# Nanobody substitutions against the PI3K-C2γ C2 domain

The target was the C2 PI3K-type domain of mouse phosphatidylinositol 3-kinase C2 domain-containing subunit gamma.

Target sequence: LQSHLSFTVCSLHNVPETWAHSYKAFSFSCWLTYAGKKLCQVKSCRPLPVTKSFSLLVNWNEIINFPLEIKSLPRESMLVIKLFGIDSATHSTNLLAWTCLPLFPRQESVLGSRLFSVTLQSEPPIEMIAPGVWDGSQPSPLTLQIDFP

Starting nanobody, numbered sequentially along the chain: EVQLVESGGGLVKPGGSLRLSCAASGFTLGDYNMAWFRQAPGKEREFVSKIWSFGDTVYADSVKGRFTISRDNAKNSLYLQMNSLRAEDTAVYYCAREEIEDRTGYTIWGQGTLVTVSS

The predicted pose of the binder on its target:
């Protein structure tokens, strides 16, 4: 039973084709926030390229460890995750999408949720359909899968 | 307060070497992507080299094979080893932290250290 917050950011699904052409690799950063203030230093991952399966995806399987005891976290704590694309020519890291995920929704907890899925927000917004449903006219949602052990 | 402070610049003859240092305070340097830029007189600031938080590196074509970026997380410091210096390397060199939180680009910069390569 872990006393500190740890989780795995597994994979990003339904990457738009335009991003796959524009960026050679994708990374994320994440941190915890409460009342607009960071609770810890940001954590980030190694950038990885998209791969092709039934859709474009990135498989990080990155274990994120924060030096924060779970019992000490405020109930209103949010996990912020930001997705970046890496421009091959300029080597700049461009913000593409994000989410702010409550750790304790409705007095419960995301902890223990295996294969937790969250749709990322982007600018401009990517139109979405429900996961696992494809009608041929709309892109599937940009989705991040997380394992909260 | 977040700060970057460069040092190690100076006058050196062509073919010579210098090692620049960038001391970081107020944050853990190894958690961020860090870069060196330079600005020659009358020119725009240009990218030199970048080290990612996970340790991979990249270099501008003009410095590949001659410059090496590195860091020492125990000293919270970034370095640029410059070998085989040329007159066109003359510039003010800046270290910078790439923003990976609420913004993109580089928002934290040092004050710069001057490198002059001349006979």
């Amino acid at each position: 039973l872990q006393s500190h917050l740890s989780f795995t950011v597994c994979s990003l699904h339904n990457v738009p084709e335009t991003w796959a052409h524009s960026y050679k690799a994708f990374s994320f950063s994440c941190w915890l926030t409460y009342a607009g203030k960071k609770l810890c230093q940001v954590k980030s991952c190694r950038p990885l390229p998209v791969t092709k399966s039934f859709s474009l995806l990135v498989n990080w399987n990155e274990i994120i460890n924060f030096p924060l005891e779970i019992k000490s976290l405020p109930r209103e704590s949010m996990l912020v995750i930001k997705l970046f694309g890496i421009d091959s020519a300029t080597h700049s890291t461009n913000l593409l999408a994000w989410t702010c995920l409550p750790l304790f929704p409705r007095q419960e907890s995301v902890l223990g949720s295996r294969l937790f899925s969250v749709t990322l927000q982007s600018e401009p917004p990517i139109e979405m359909i429900a996961p696992g449903v494809w009608d041929g006219s709309q892109p599937s949602p940009l989705t991040l899968q997380i394992d909260f052990p | 307060e977040v700060q970057l402070v460069e040092s190690g610049g100076g006058l050196v003859k062509p073919g010579g070497s210098l090692r620049l240092s960038c001391a970081a305070s107020g944050f853990t340097l190894g958690d961020y992507n860090m870069a060196w830029f330079r600005q020659a007189p009358g020119k725009e600031r240009e990218f030199v080299s970048k080290i990612w938080s996970f340790g991979d590196t990249v270099y501008a074509d003009s410095v590949k094979g001659r410059f090496t970026i590195s860091r020492d997380n125990a000293k919270n410091s970034l370095y640029l080893q410059m070998n085989s210096l040329r007159a066109e390397d003359t510039a003010v060199y800046y270290c910078a932290r790439e923003e990976i939180e609420d913004r993109t680009g580089y928002t934290i910069w040092g004050q710069g250290t001057l490198v002059t390569v001349s006979s």

All structures and outcomes here were computed predictions, not laboratory measurements.

1. The first mutant changed threonine 104 to serine in the binder's CDR3, where Thr104 rested against target Asn94 and Leu95. Predicted binding was improved, and the substitution was kept. Ser104 stayed against Asn94 and hydrogen-bonded to the backbone of target Thr93 and Leu95. Losing the methyl group probably let the hydroxyl approach that strand more easily.

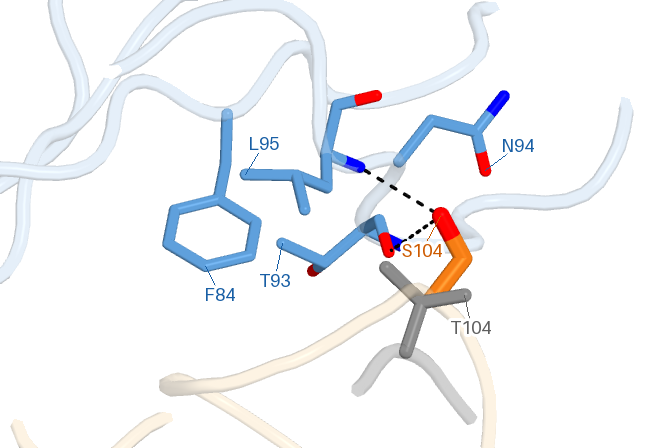
Threonine 104 (gray) to serine (orange), with target Phe84, Thr93, Asn94 and Leu95 (blue). Only one of the repeated predictions is pictured each time, with dashes for its possible hydrogen bonds; a bond that most other predictions lack is treated as absent in the text.

2. Lysine 50 to isoleucine in CDR2 was paired with isoleucine 100 to phenylalanine in CDR3. Lys50 had hydrogen-bonded to target Thr93 and the His91 backbone, while Ile100 touched target Val42 and bonded through its backbone to Ser29. Predicted affinity was far lower than for the best design so far. No reliable binding arrangement emerged; lost hydrogen bonds or crowding by the ring could have been responsible.

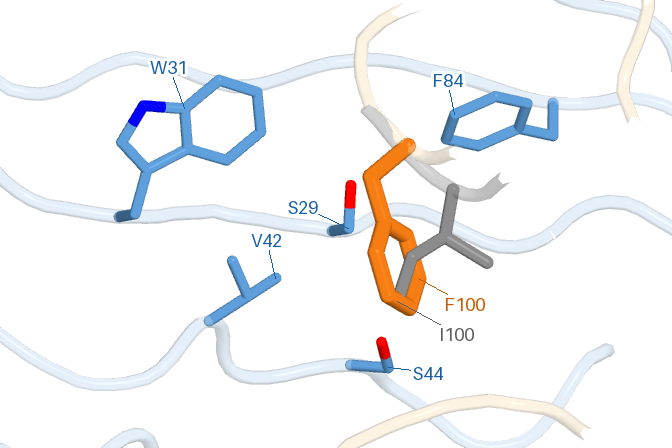
Isoleucine 100 to phenylalanine, with target Ser29, Trp31 and Val42.

3. In CDR3, glutamate 98 went to threonine and aspartate 102 to phenylalanine. Glu98 had hydrogen-bonded to the side chain and backbone of target Thr93, and Asp102 formed a salt bridge with target Lys82. The mutant came out far behind in the prediction. Its placement was uncertain, and the loss of either acid may have mattered.

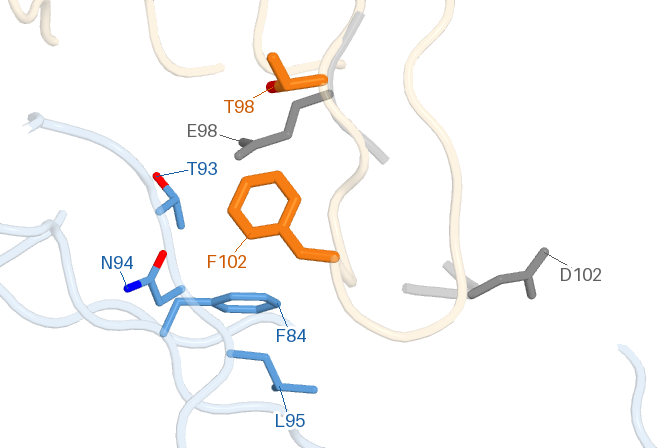
Glutamate 98 to threonine and aspartate 102 to phenylalanine, superimposed near target Phe84 and Thr93.

4. Aspartate 102 to threonine came with arginine 103 to proline. Asp102 had paired with target Lys82, whereas Arg103 only grazed target Phe84. This was expected to be a much weaker binder. Its contacts could not be trusted, perhaps because an acid was gone or because proline constrained CDR3.

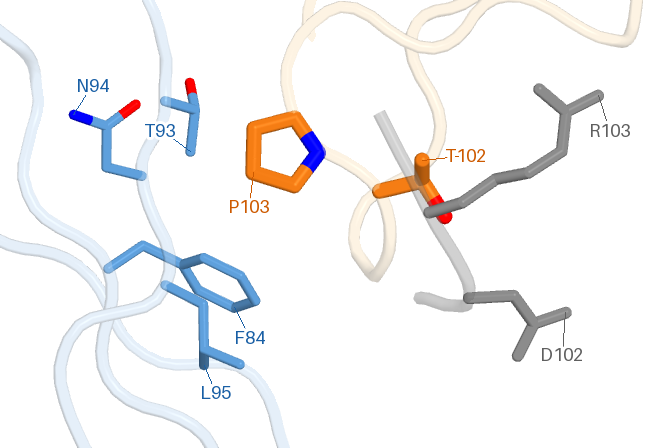
Aspartate 102 to threonine and arginine 103 to proline, superimposed near target Phe84 and Leu95.

5. This mutant combined valine 58 to leucine in CDR2 with glutamate 98 to threonine. Val58 had lain against target His91, and Glu98 bonded to target Thr93. Predicted binding was greatly reduced, with no dependable pose. Threonine may have been too short to replace Glu98, although that substitution was never tested alone.

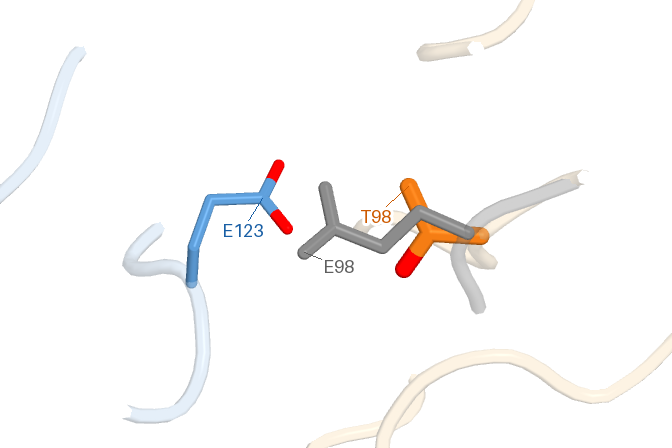
Glutamate 98 to threonine, with the binders superimposed and target Glu123 drawn.

6. Phenylalanine 54 to glutamate replaced a CDR2 ring lying against target Arg46 and Pro47. The mutant was predicted to bind far more weakly and could not be placed confidently. Despite the arginine's positive charge, this loop apparently needed broad nonpolar contact more than another acid.

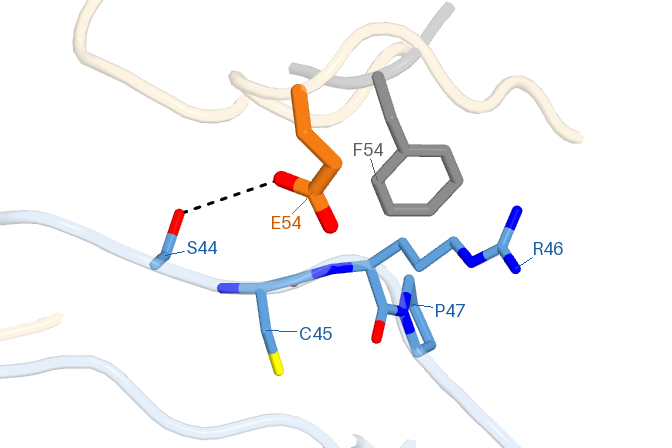
Phenylalanine 54 to glutamate, with target Cys45, Arg46 and Pro47.

7. Glutamate 101 to aspartate shortened a CDR3 residue that touched target Trp31 and Val42, formed a salt bridge with Lys38 and bonded through its backbone to Lys82. Predicted binding was essentially unchanged, and Glu101 stayed. Asp101 lost Val42 but kept the other partners, suggesting that either acid could serve. Elsewhere, salt bridges from binder Asp56 to target Arg46 and binder Asp102 to target Lys82 disappeared, while the Asp102 backbone gained a hydrogen bond to Lys82.

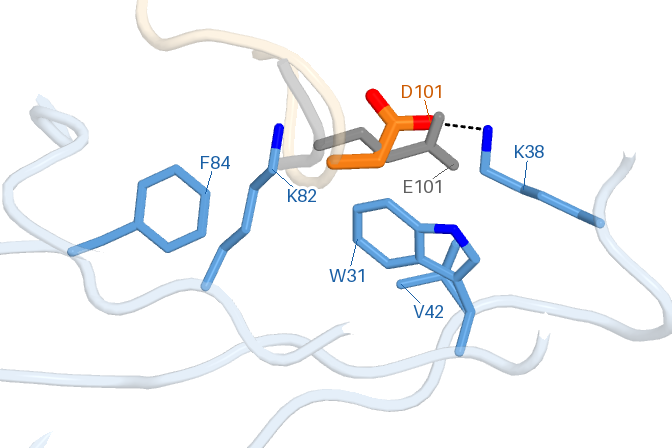
Glutamate 101 to aspartate, with target Trp31, Lys38, Val42 and Lys82.

8. Tryptophan 52 to tyrosine altered a CDR2 residue resting on target Ile86. The mutant came out about level in the prediction and was not adopted. Tyr52 kept Ile86 and also reached target Pro47, so a smaller aromatic ring seemed sufficient.

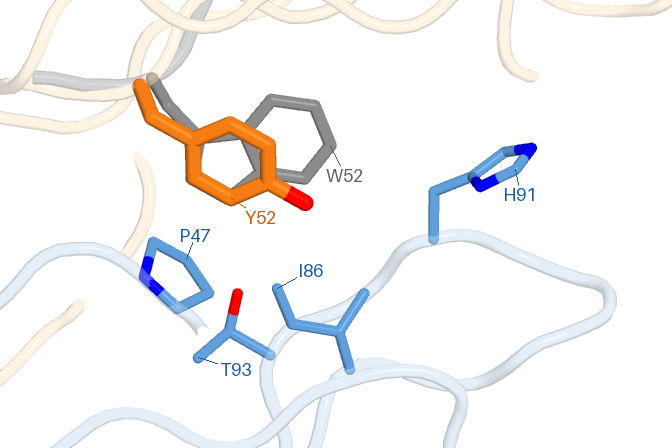
Tryptophan 52 to tyrosine, with target Pro47 and Ile86.

9. Lysine 50 to aspartate accompanied serine 104 to glutamine. Lys50 had hydrogen-bonded to target His91 and Thr93, and Ser104 to the backbone of target Thr93 and Leu95. Predicted affinity was much lower, and the interface was poorly defined. Either the charge reversal or the longer side chain at 104 could have disrupted bonding along this strand.

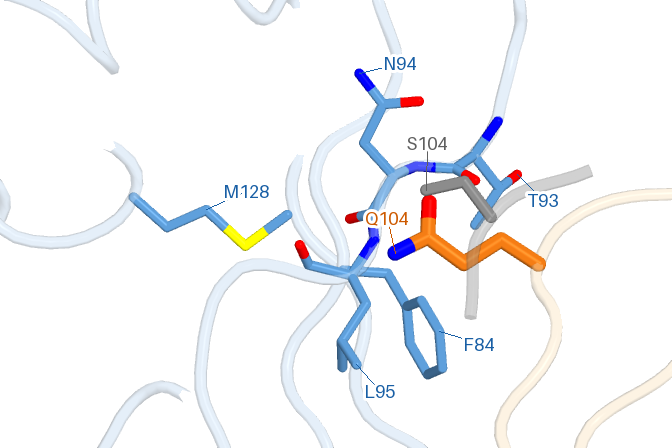
Serine 104 to glutamine, with target Thr93, Asn94 and Leu95.

10. Tryptophan 52 to glutamate put an acid where the binder's ring had met target Ile86. A far weaker binder was expected, and no convincing pose was found. Since tyrosine was tolerated, the likely problem was trading aromatic surface for charge beside a hydrophobic residue.

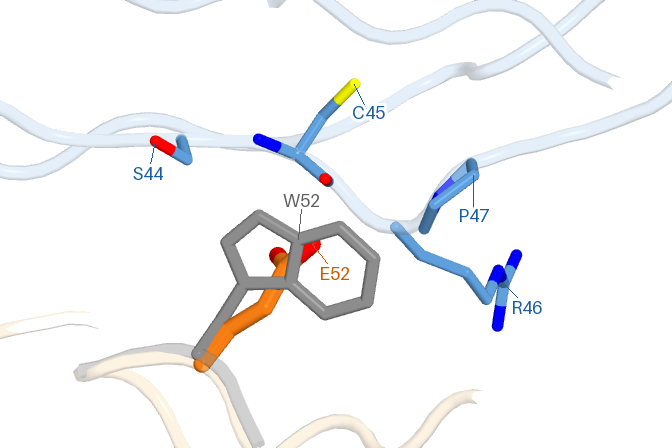
Tryptophan 52 to glutamate, superimposed near target Cys45, Arg46 and Pro47.

11. Glutamate 101 to glutamine neutralized the binder residue paired with target Lys38 beside Trp31 and Val42. The mutant came out behind in the prediction, with its contacts uncertain. Glutamine resembles glutamate in size, and the shorter aspartate had been tolerated, so charge probably mattered more than length.

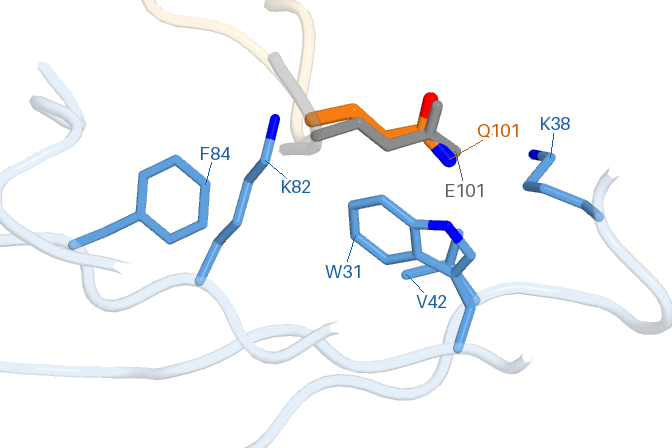
Glutamate 101 to glutamine, with target Trp31, Lys38 and Val42.

12. Aspartate 102 to threonine, now alone, replaced the CDR3 acid paired with target Lys82. Predicted binding was sharply reduced, and the binder had no trustworthy position. The earlier proline was therefore not needed for a large loss. Aspartate may have contributed through its charge or by shaping the loop.

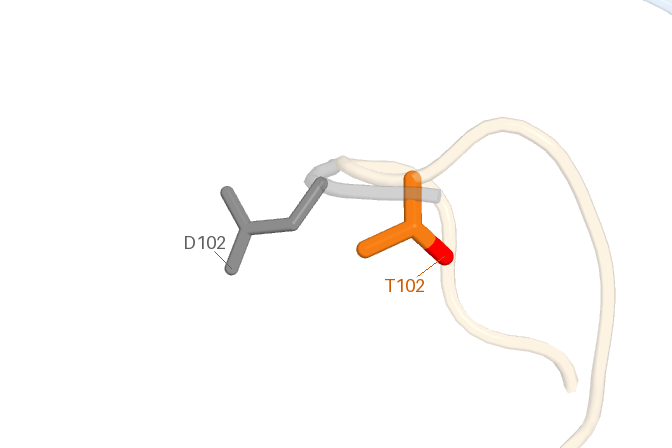
Aspartate 102 to threonine, superimposed, with no target residue near enough to draw.

13. Phenylalanine 54 to threonine was combined with glutamate 98 to histidine. Phe54 had covered target Arg46 and Pro47, and Glu98 bonded to target Thr93. The pair was predicted to bind much more weakly. No clear interface remained, and the loss of the ring could not be separated from that of the acid.

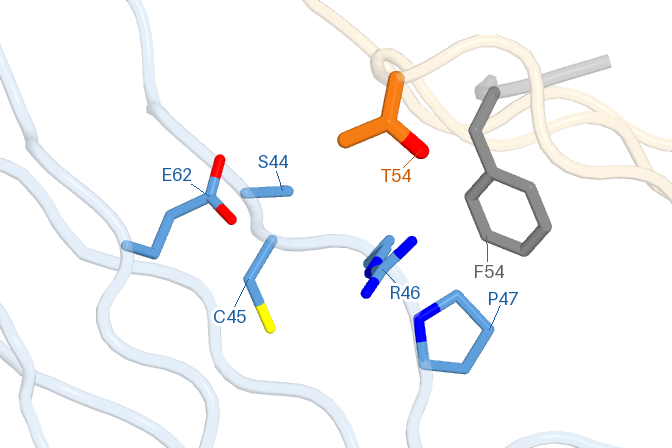
Phenylalanine 54 to threonine, with target Cys45, Arg46 and Pro47.

14. Asparagine 33 to leucine changed a CDR1 residue that only brushed target Thr93. Predicted affinity was far lower, and the pose was unreliable. So slight a contact did not explain the result; the polar amide may have supported neighboring binder residues.

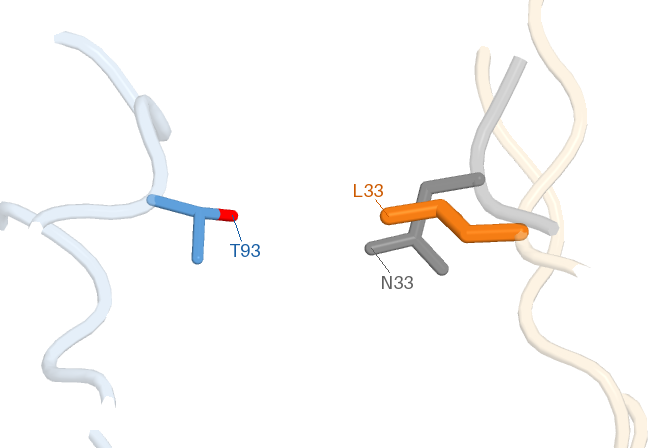
Asparagine 33 to leucine, with target Thr93.

15. Glutamate 99 to aspartate and arginine 103 to glycine were made together in CDR3. Glu99 had no consistent target partner, and Arg103 lightly touched target Phe84. The mutant came out ahead in the prediction and became the best design so far. Asp99 still had no regular partner, Gly103 grazed target Phe84 and Thr93, and binder Ser104 lost its bond to target Leu95. These contacts did not explain the gain, though either substitution might have eased the loop's fit.

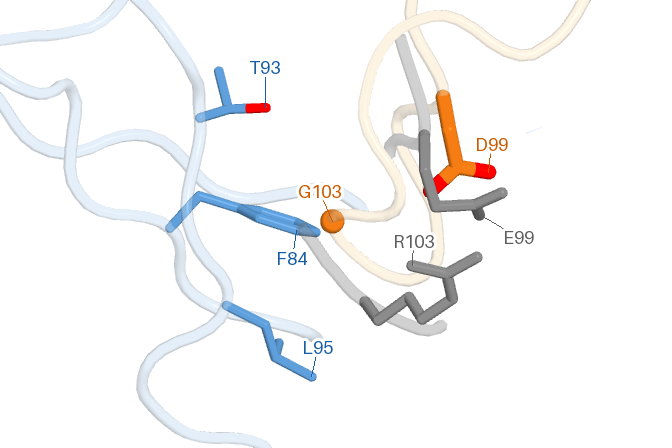
Glutamate 99 to aspartate and arginine 103 to glycine, with target Phe84, Thr93 and Leu95.

16. Aspartate 31 to serine in CDR1 came with phenylalanine 54 to aspartate. Asp31 had skimmed target Gln41, while Phe54 lay across target Cys45, Arg46 and Pro47. Predicted binding was greatly reduced, leaving no credible pose. Losing the ring was the likelier cause, given the earlier result with glutamate, but Ser31 could have contributed.

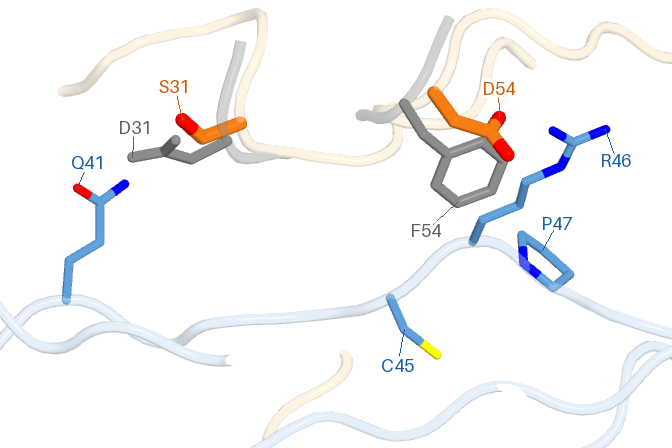
Aspartate 31 to serine and phenylalanine 54 to aspartate, with target Gln41, Arg46 and Pro47.

17. In CDR1, aspartate 31 went to tyrosine and tyrosine 32 to histidine. Asp31 had scarcely reached target Gln41, to which Tyr32 hydrogen-bonded. This was expected to be a much weaker binder. Tyr31 leaned on Gln41, but His32 only brushed it. Binder Ile100 exchanged target Ser29 and Val42 for Phe84 and Thr93, and binder Glu101 also left Val42, suggesting that the pair had displaced CDR3.

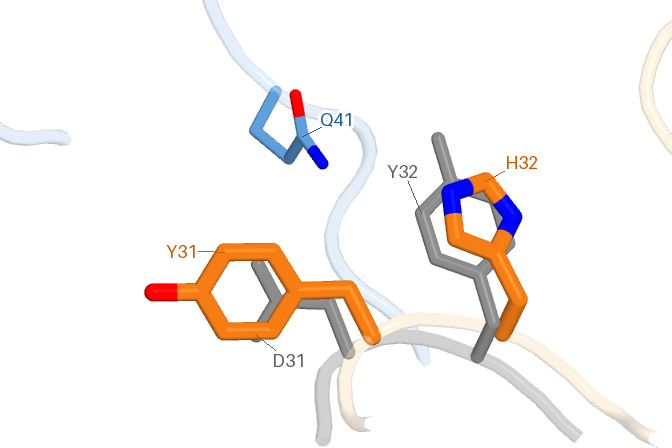
Aspartate 31 to tyrosine and tyrosine 32 to histidine, with target Gln41.

18. Serine 53 to aspartate changed a CDR2 residue in marginal contact with target Ser44. The mutant was predicted to bind more tightly and was kept. Asp53 hydrogen-bonded to Ser44, probably helped by its longer reach. Binder Phe37 and Phe47 gained contact with target Thr90, and binder Trp52 with target Pro47. Binder Tyr32 lost its bond to target Gln41 and binder Asp102 its salt bridge to target Lys82, so neither interaction appeared indispensable.

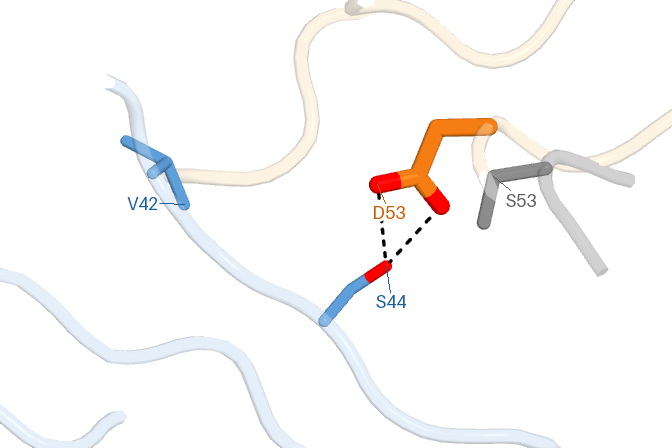
Serine 53 to aspartate, with target Val42 and Ser44.

The best design overall carried serine 53 to aspartate, glutamate 99 to aspartate, arginine 103 to glycine and threonine 104 to serine. It came out far ahead of the start in the prediction, with a moderately confident interface.

Final sequence: EVQLVESGGGLVKPGGSLRLSCAASGFTLGDYNMAWFRQAPGKEREFVSKIWDFGDTVYADSVKGRFTISRDNAKNSLYLQMNSLRAEDTAVYYCAREDIEDGSGYTIWGQGTLVTVSS

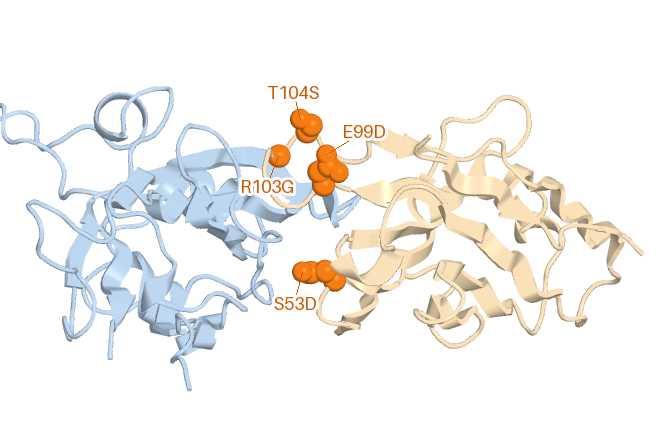
The final complex, with the target pale blue, the binder pale orange and substituted side chains as orange spheres.

The predictions favored aromatic side chains in CDR2: phenylalanine at 54 over target Ser44 to Pro47, and tryptophan or tyrosine at 52. Beside them, binder Asp53 bonded to target Ser44 and binder Asp56 paired with target Arg46. Binder Phe37, Phe47, Val58 and Tyr106 gathered around target Thr90 to Ser92. Binder Lys50 and Glu98 hydrogen-bonded to target His91 and Thr93 respectively, though neither was substituted alone.

In CDR3, the predictions favored either acid at 101 facing target Lys38, aspartate at 102, a small serine at 104, and Asp99 with Gly103 as a pair. Of these, only 101 remained a main contact in the final model, so the others may have acted through loop shape. The predictions argued against acids at binder positions 52 and 54, neutral replacements at 101 and 102, leucine at 33, and Tyr31 combined with His32.